# A helical minibinder on a Myxococcota J domain-containing protein

The starting design was a 72-residue minibinder that laid two helices against its target, a J domain-containing protein from Myxococcota. Nothing here was made or assayed, so every structure and binding effect is a prediction.

Target sequence: MTDASDIDRIVEWDDVLDDSSYYEILGLLPIADGETIRVAFRQFALAFHPDMHQGLDQDVEPRLHRVFQRGAEAYRVLSSGDLRLRYDMGLEKGQLRLPQAEIPRHASIPAPARPLVELCKSAGAKACAKKATLLIDEGDLAGAKLEIERAIEFDGFATQELRERLDALEVALFAMGG

Starting binder: EFTKKEEVEFLIKLLIKGVKDFLELQKEKLEKIKKSGREISDEDLKDFLSAVKSFLRSIREIIDLIIKILKS

Co-folded model of the target and the binder:
């Protein structure tokens, strides 16, 4: 249920979108690390994802969509080292947005430090991790999430690194859902 | 539009500025505690260590990107 303070927040963010950097939209310092960026976008999505707001006036609903789309765009750029570098260099010259043509559809998928297979122990878990990797490459992030969850069931546990990878995938699903 | 040299130079400048800004922020937090007259709490230490960990991850990420550019 959306209340008046939520509506005020939506309107405030919408009013400043075109004057804000991606960092400002997500409430980040320019030196933020990847984990801090991911956490910031999760909090942003909790506040502004269309699924969190129903029954909005015709005046407010388009504002919510603009705010969420801009935050998702911000996350897609800031979560990719190459795109972020390009953005940061343009930002120093006053460019508040990266041109859409430079943002790949799957930019929000985190670049893995290690193959998912290496984070699993049992043969069953490794098979699931291989499937998850293929599904990520195909853009089926929901399918990949299910396979990682199955891998955890096979091993009976998940390392902190695997948990972080699953969390990053879930955040990427939010970024693509916009 | 940007050469490898320009990208690396930007990232080095970002590292230098990031270190400077991080240290100044921590100095400001400590000065606020001193002005308040209260002792440094366990929560203050937890917040500081969390900030250091996040900052070190940022530095590592920038260094990794510099290395990637130089190897390409």

On the binder's first helix, Glu7, Phe10 and Leu11 gathered around the target's helical Leu85, while Leu14 reached Ile31 in a target loop. Just before that helix, Phe2 rested on the target's Met89 and Lys93. The second helix presented Ser54, Arg57, Ser58 and Glu61 to the loop around target Asp33, with Arg57 forming salt bridges to Asp33 and Glu35. Farther along, Leu65 met target Leu85 and Lys68 paired with target Asp82.

Each candidate carried mutations to the incumbent, the best design up to that point, and was judged against it.

## The face opposite the target's Asp82–Glu92 helix

The first candidate combined Lys68Asp with Ile69Ala, and predicted binding was greatly weakened relative to the incumbent. Lys68 had formed a salt bridge with the target's Asp82, and Ile69 had grazed its Leu85. The variant could not be placed reliably on the target. Setting a carboxylate opposite Asp82 plausibly turned attraction into repulsion, although the shortening of Ile69 may have contributed. The starting design was kept.

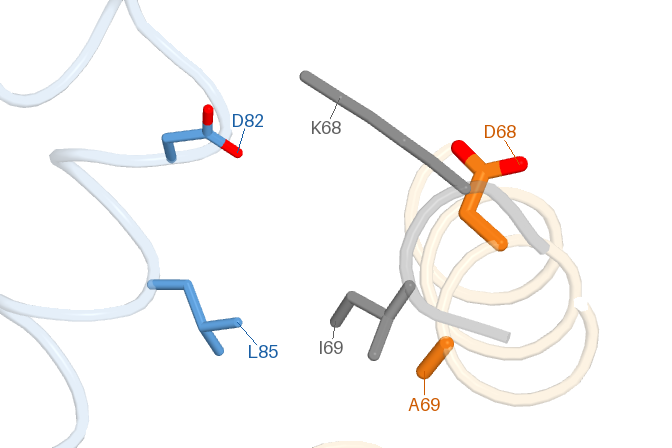
Lys68Asp and Ile69Ala near target Asp82 and Leu85, with old side chains in gray, new ones in orange and target residues in blue. In every panel, a dashed line is a polar contact in that particular model; some don't hold up in repeat predictions, and the text doesn't count them.

The Phe10Leu variant's computed affinity for the target decreased sharply. The phenyl ring had lain across the target's Leu85, Asp88, Met89 and Glu92, and with leucine no trustworthy binding arrangement emerged. Leucine is also hydrophobic, so the inference was that this patch needed the breadth and flatness of a ring. Phe10 stayed.

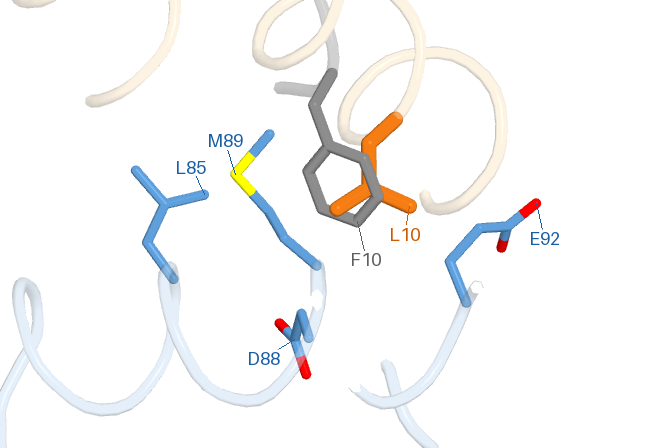
Phe10Leu beside target Leu85, Asp88, Met89 and Glu92.

## Along the first helix and its leading loop

With Leu14Ile, the modelled affinity stayed about where it was. Leucine had packed against target Ile31, whereas isoleucine, which branches closer to the backbone, only brushed it. Elsewhere, binder Lys13 gained a salt bridge to target Glu92, and binder Phe2 lost touch with Lys93. These shifts may have offset one another, or each may have mattered little. The mutation was not retained.

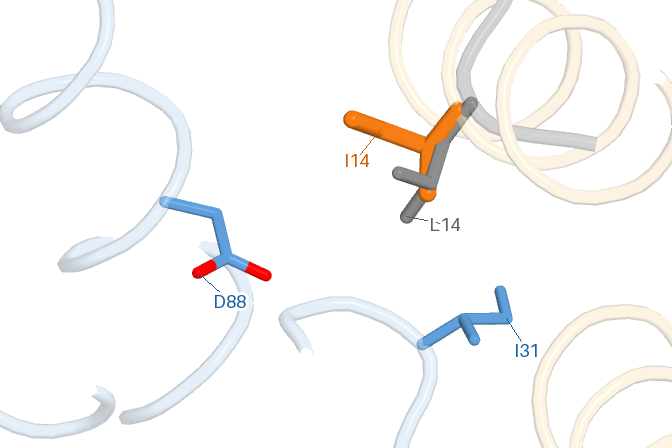
Leu14Ile with target Ile31 and Asp88.

Thr3Ser came out equivalent to the incumbent in predicted binding. Neither residue made a lasting target contact from this spot in the binder's leading loop. The swap kept the hydroxyl and removed only a methyl group, and threonine remained.

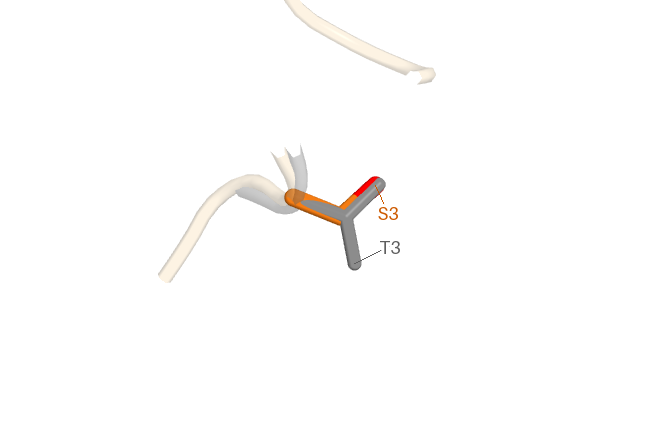
Thr3Ser, with no target residue near enough to be drawn.

Predicted binding strength for Lys34Glu was higher than for the incumbent. This first-helix position had no persistent contact with the target as either lysine or glutamate, so the contacts did not explain the gain. A charge reversal can alter a binder's internal electrostatics, but that remained conjecture. The candidate became the new incumbent.

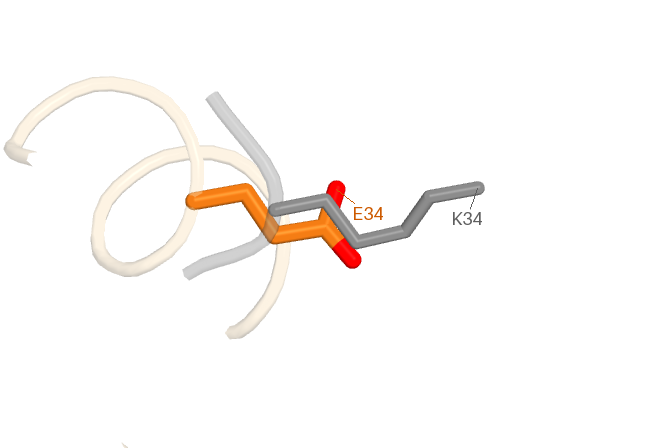
Binder Lys34Glu, too far from the target for any of its residues to appear.

Glu6Ser together with Phe10Asn was expected to weaken binding severely. Glu6 had only skimmed target Met89, while Phe10 had covered the patch from Leu85 to Glu92, and the double mutant found no dependable position on the target. The effects could not be separated, but the earlier leucine result made loss of the ring the likelier cause, since asparagine is both smaller and polar. Neither mutation was kept.

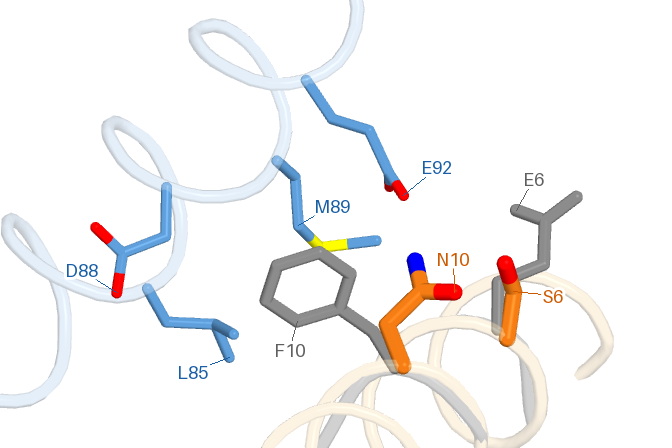
Phe10Asn and Glu6Ser, laid onto the earlier design's pose, with target Leu85, Asp88, Met89 and Glu92.

With Phe2Tyr, predicted binding improved relative to the incumbent. Phenylalanine had packed against the target's Met89 and Lys93, while tyrosine in this model kept only Met89, which left the gain without an obvious source. Later models carrying Tyr2 did show a hydrogen bond to Lys93, so a hydroxyl may have suited this polar edge of the site. Tyr2 joined Glu34 in the incumbent.

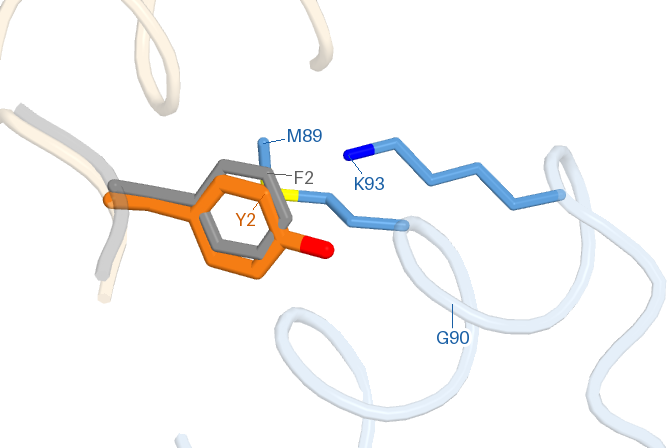
Phe2Tyr next to target Met89, Gly90 and Lys93.

## Around the target's Asp33 and Asp82

The Glu61Tyr variant's predicted affinity dropped steeply. Glu61 had sat close to the like charge of target Asp33, but it had also packed against that residue and hydrogen-bonded to the backbone of target Gly34. Tyrosine gave up these interactions and made only glancing contact with the target's Gly81 and Arg84. The backbone bond and close fit were apparently worth more than relief from repulsion, or else the ring was too bulky for the space. Glu61 stayed.

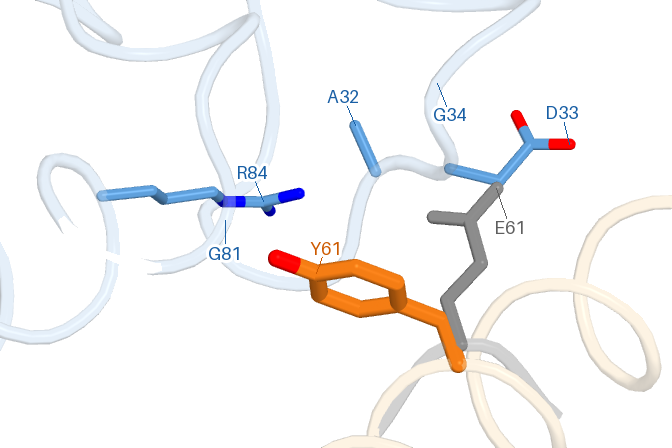
Glu61Tyr among target Ala32, Asp33, Gly34, Gly81 and Arg84.

With Lys68Arg, the computed affinity held roughly steady. Arginine made the same salt bridge to target Asp82 that lysine had. This fitted the idea that the position needed a positive charge on a long side chain, with little preference between an amine and a guanidinium. The incumbent kept its lysine.

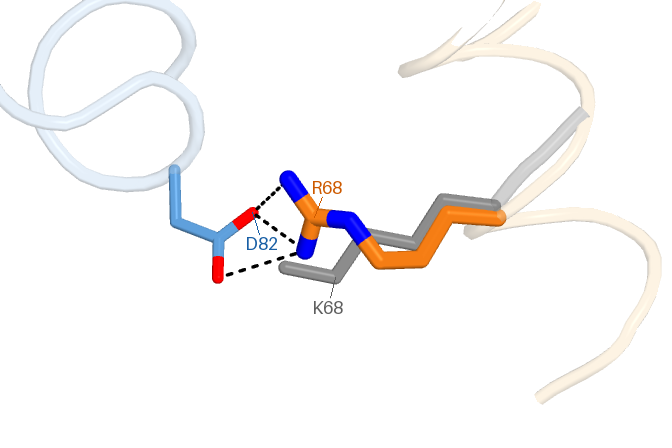
Lys68Arg opposite target Asp82.

Glu7Gln plus Ser58Ala was, by prediction, about equivalent to the incumbent. Gln7 still packed on target Leu85 but no longer on Met89. Ser58 had hydrogen-bonded to the backbone of target Ile31 and Asp33; alanine could not, though it nestled against Ile31, Ala32 and Asp33. Binder Ser54 also lost its hydrogen bonds to target Asp33 and Thr36. Snug packing may have compensated, and the serine bonds seemed dispensable in this combination. The pair was not carried forward.

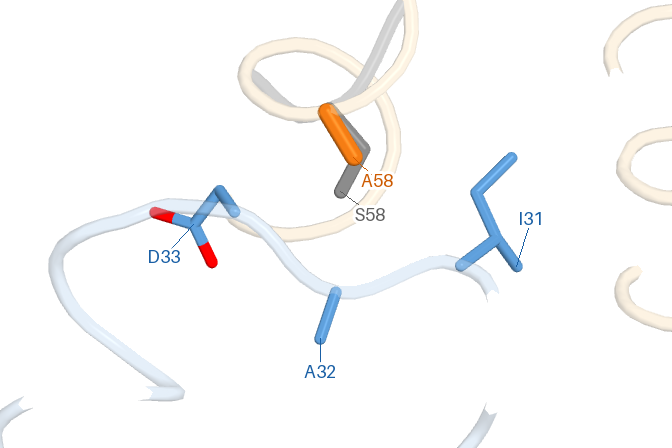
Ser58Ala against target Ile31, Ala32 and Asp33.

## Between the target's Ile31 loop and Leu85

For Leu14Lys with Val19Thr, modelled binding strength was higher than for the incumbent. Lys14 preserved leucine's packing against target Ile31 and added a salt bridge to Asp88, despite coming near the positive charge of target Arg84. Lysine suits such a boundary, because its hydrocarbon stem can lie on a nonpolar residue while its tip reaches an acid. Position 19 made no regular target contact before or after. The new bridge was the more visible explanation, but neither mutation was tried alone. Both entered the incumbent.

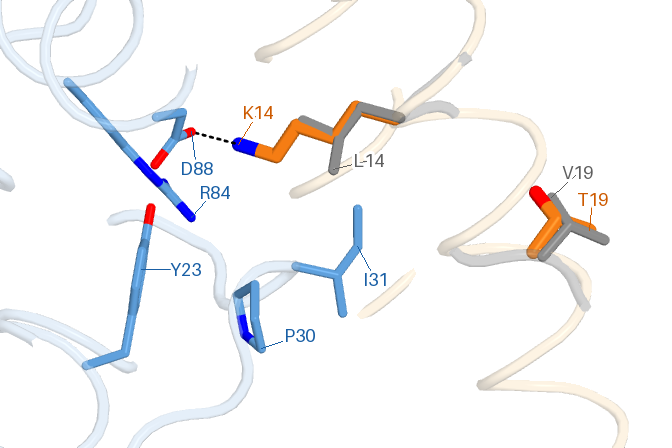
Leu14Lys and Val19Thr, shown with target Tyr23, Pro30, Ile31, Arg84 and Asp88.

Glu7Ile combined with Leu65Trp was expected to weaken binding. Ile7 met the target's Leu85 and Met89 just as glutamate had. Trp65 retained the contacts that leucine by then made with Gly81 and Leu85 and extended to Asp82, while binder Phe55 newly reached target Ile31. However, the salt bridge from binder Lys68 to Asp82 disappeared. The large indole may have crowded out that pairing, though a cost from Ile7 could not be excluded. The incumbent stood.

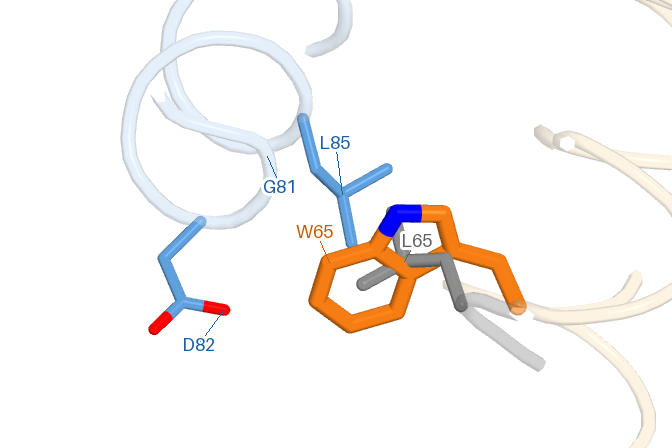
Leu65Trp beside target Gly81, Asp82 and Leu85.

## The rim of the site and the Met89 patch

Tyr2Pro left predicted binding essentially unchanged relative to the incumbent. Proline still packed on target Met89 but lacked tyrosine's hydrogen bond to Lys93, and binder Ser58 lost its bond to the Asp33 backbone. The tyrosine hydroxyl therefore looked optional, and it could not by itself explain why both residues fared well here. Proline might have compensated by stiffening the loop. Tyr2 was kept.

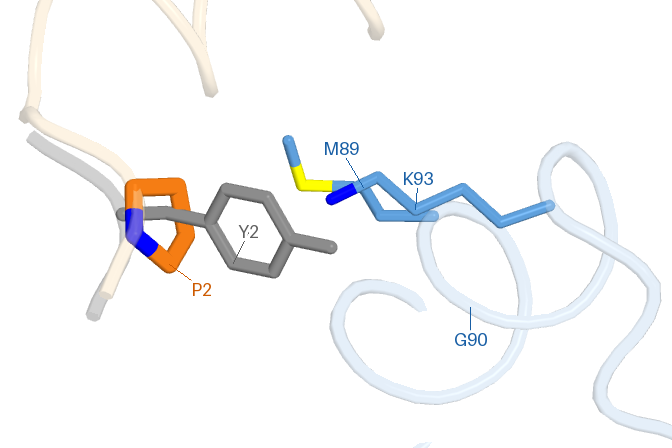
Tyr2Pro near target Met89, Gly90 and Lys93.

The Lys5Glu variant's computed affinity was maintained. Neither side chain engaged the target consistently from the start of the first helix. Since this was the same charge reversal as at binder position 34, the earlier gain did not appear to reflect a general benefit from negative charge. Lys5 remained.

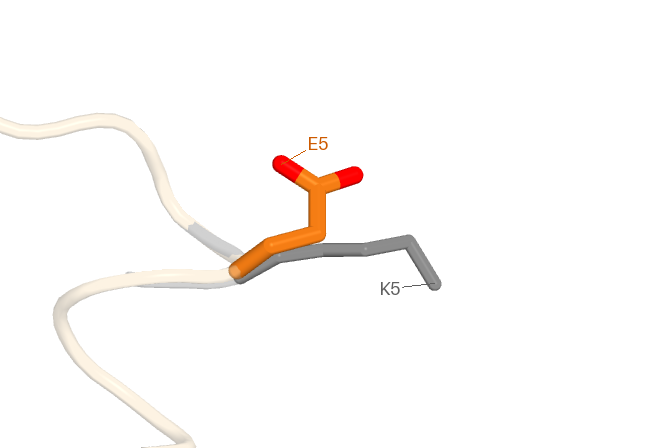
Lys5Glu, with no target residue within drawing range.

With Ser54Ala, the expected affinity stayed much as it was. Serine had hydrogen-bonded to target Asp33, whereas alanine made only faint contact with Asp33 and Thr36, and binder Ser58 again lost its bond to the Asp33 backbone. Exposed hydrogen bonds compete with water and often yield little net benefit, which may have been the case here. The mutation was not adopted.

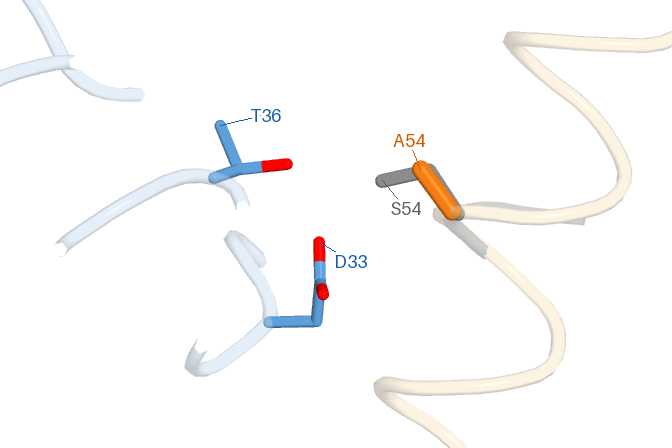
Ser54Ala beside target Asp33 and Thr36.

Phe10Tyr was on a par with the incumbent in predicted binding. Tyrosine covered the same target residues, Leu85, Asp88, Met89 and Glu92, and its hydroxyl added no evident interaction. Set beside the leucine and asparagine variants, this pointed to the aromatic ring as the feature that mattered. Phe10 was retained.

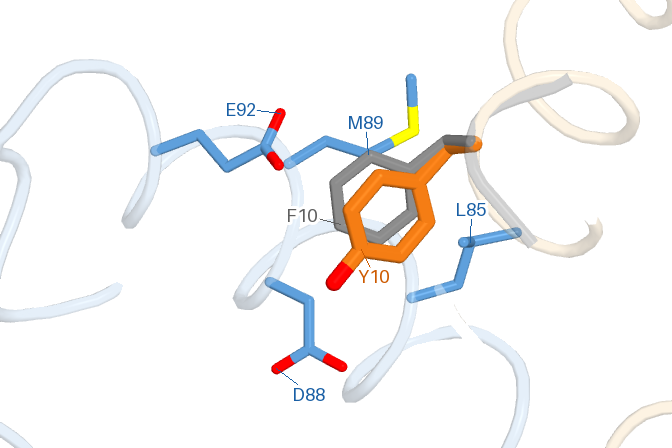
Phe10Tyr over target Leu85, Asp88, Met89 and Glu92.

## The whole interface

The best design overall carried Phe2Tyr, Leu14Lys, Val19Thr and Lys34Glu. It was predicted to bind far better than the starting design, with a confidently modelled interface.

Final binder: EYTKKEEVEFLIKKLIKGTKDFLELQKEKLEKIEKSGREISDEDLKDFLSAVKSFLRSIREIIDLIIKILKS

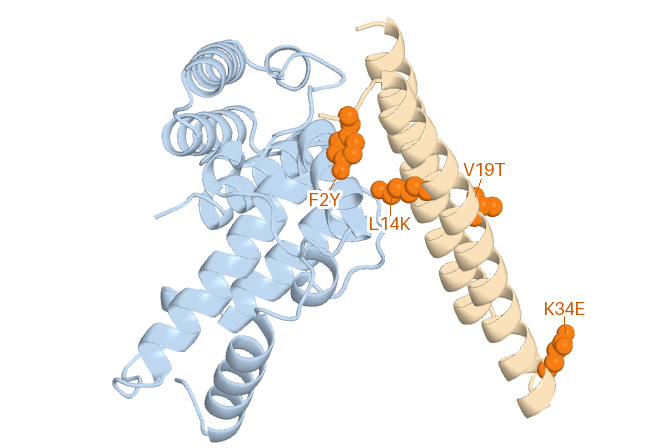
The final complex, with the target in pale blue, the binder in pale orange and side chains that differ from the start as orange spheres.

Against the target's helix, the predictions favored an aromatic ring at binder position 10, either phenylalanine or tyrosine, lying across Leu85 and Met89, with the binder's Leu11 and Leu65 packed alongside. They also favored positive partners for that helix's acids: lysine or arginine at 68 for Asp82 and, on the evidence of a double mutant, lysine at 14 for Asp88.

At the target's loop, they favored Glu61 bonding to the Gly34 backbone, even with Asp33 nearby. Binder Arg57 bridged Asp33 and Glu35 in both the starting and final designs, though it was never varied. Serine or alanine served at binder positions 54 and 58, and tyrosine or proline at position 2. Binder Glu34 was preferred for reasons the interface did not reveal.

The changes to avoid, according to these predictions, were loss of the ring at position 10 and tyrosine in place of Glu61. An acid at 68 and a bulky tryptophan at 65 were also suspect, although each was seen only alongside another mutation.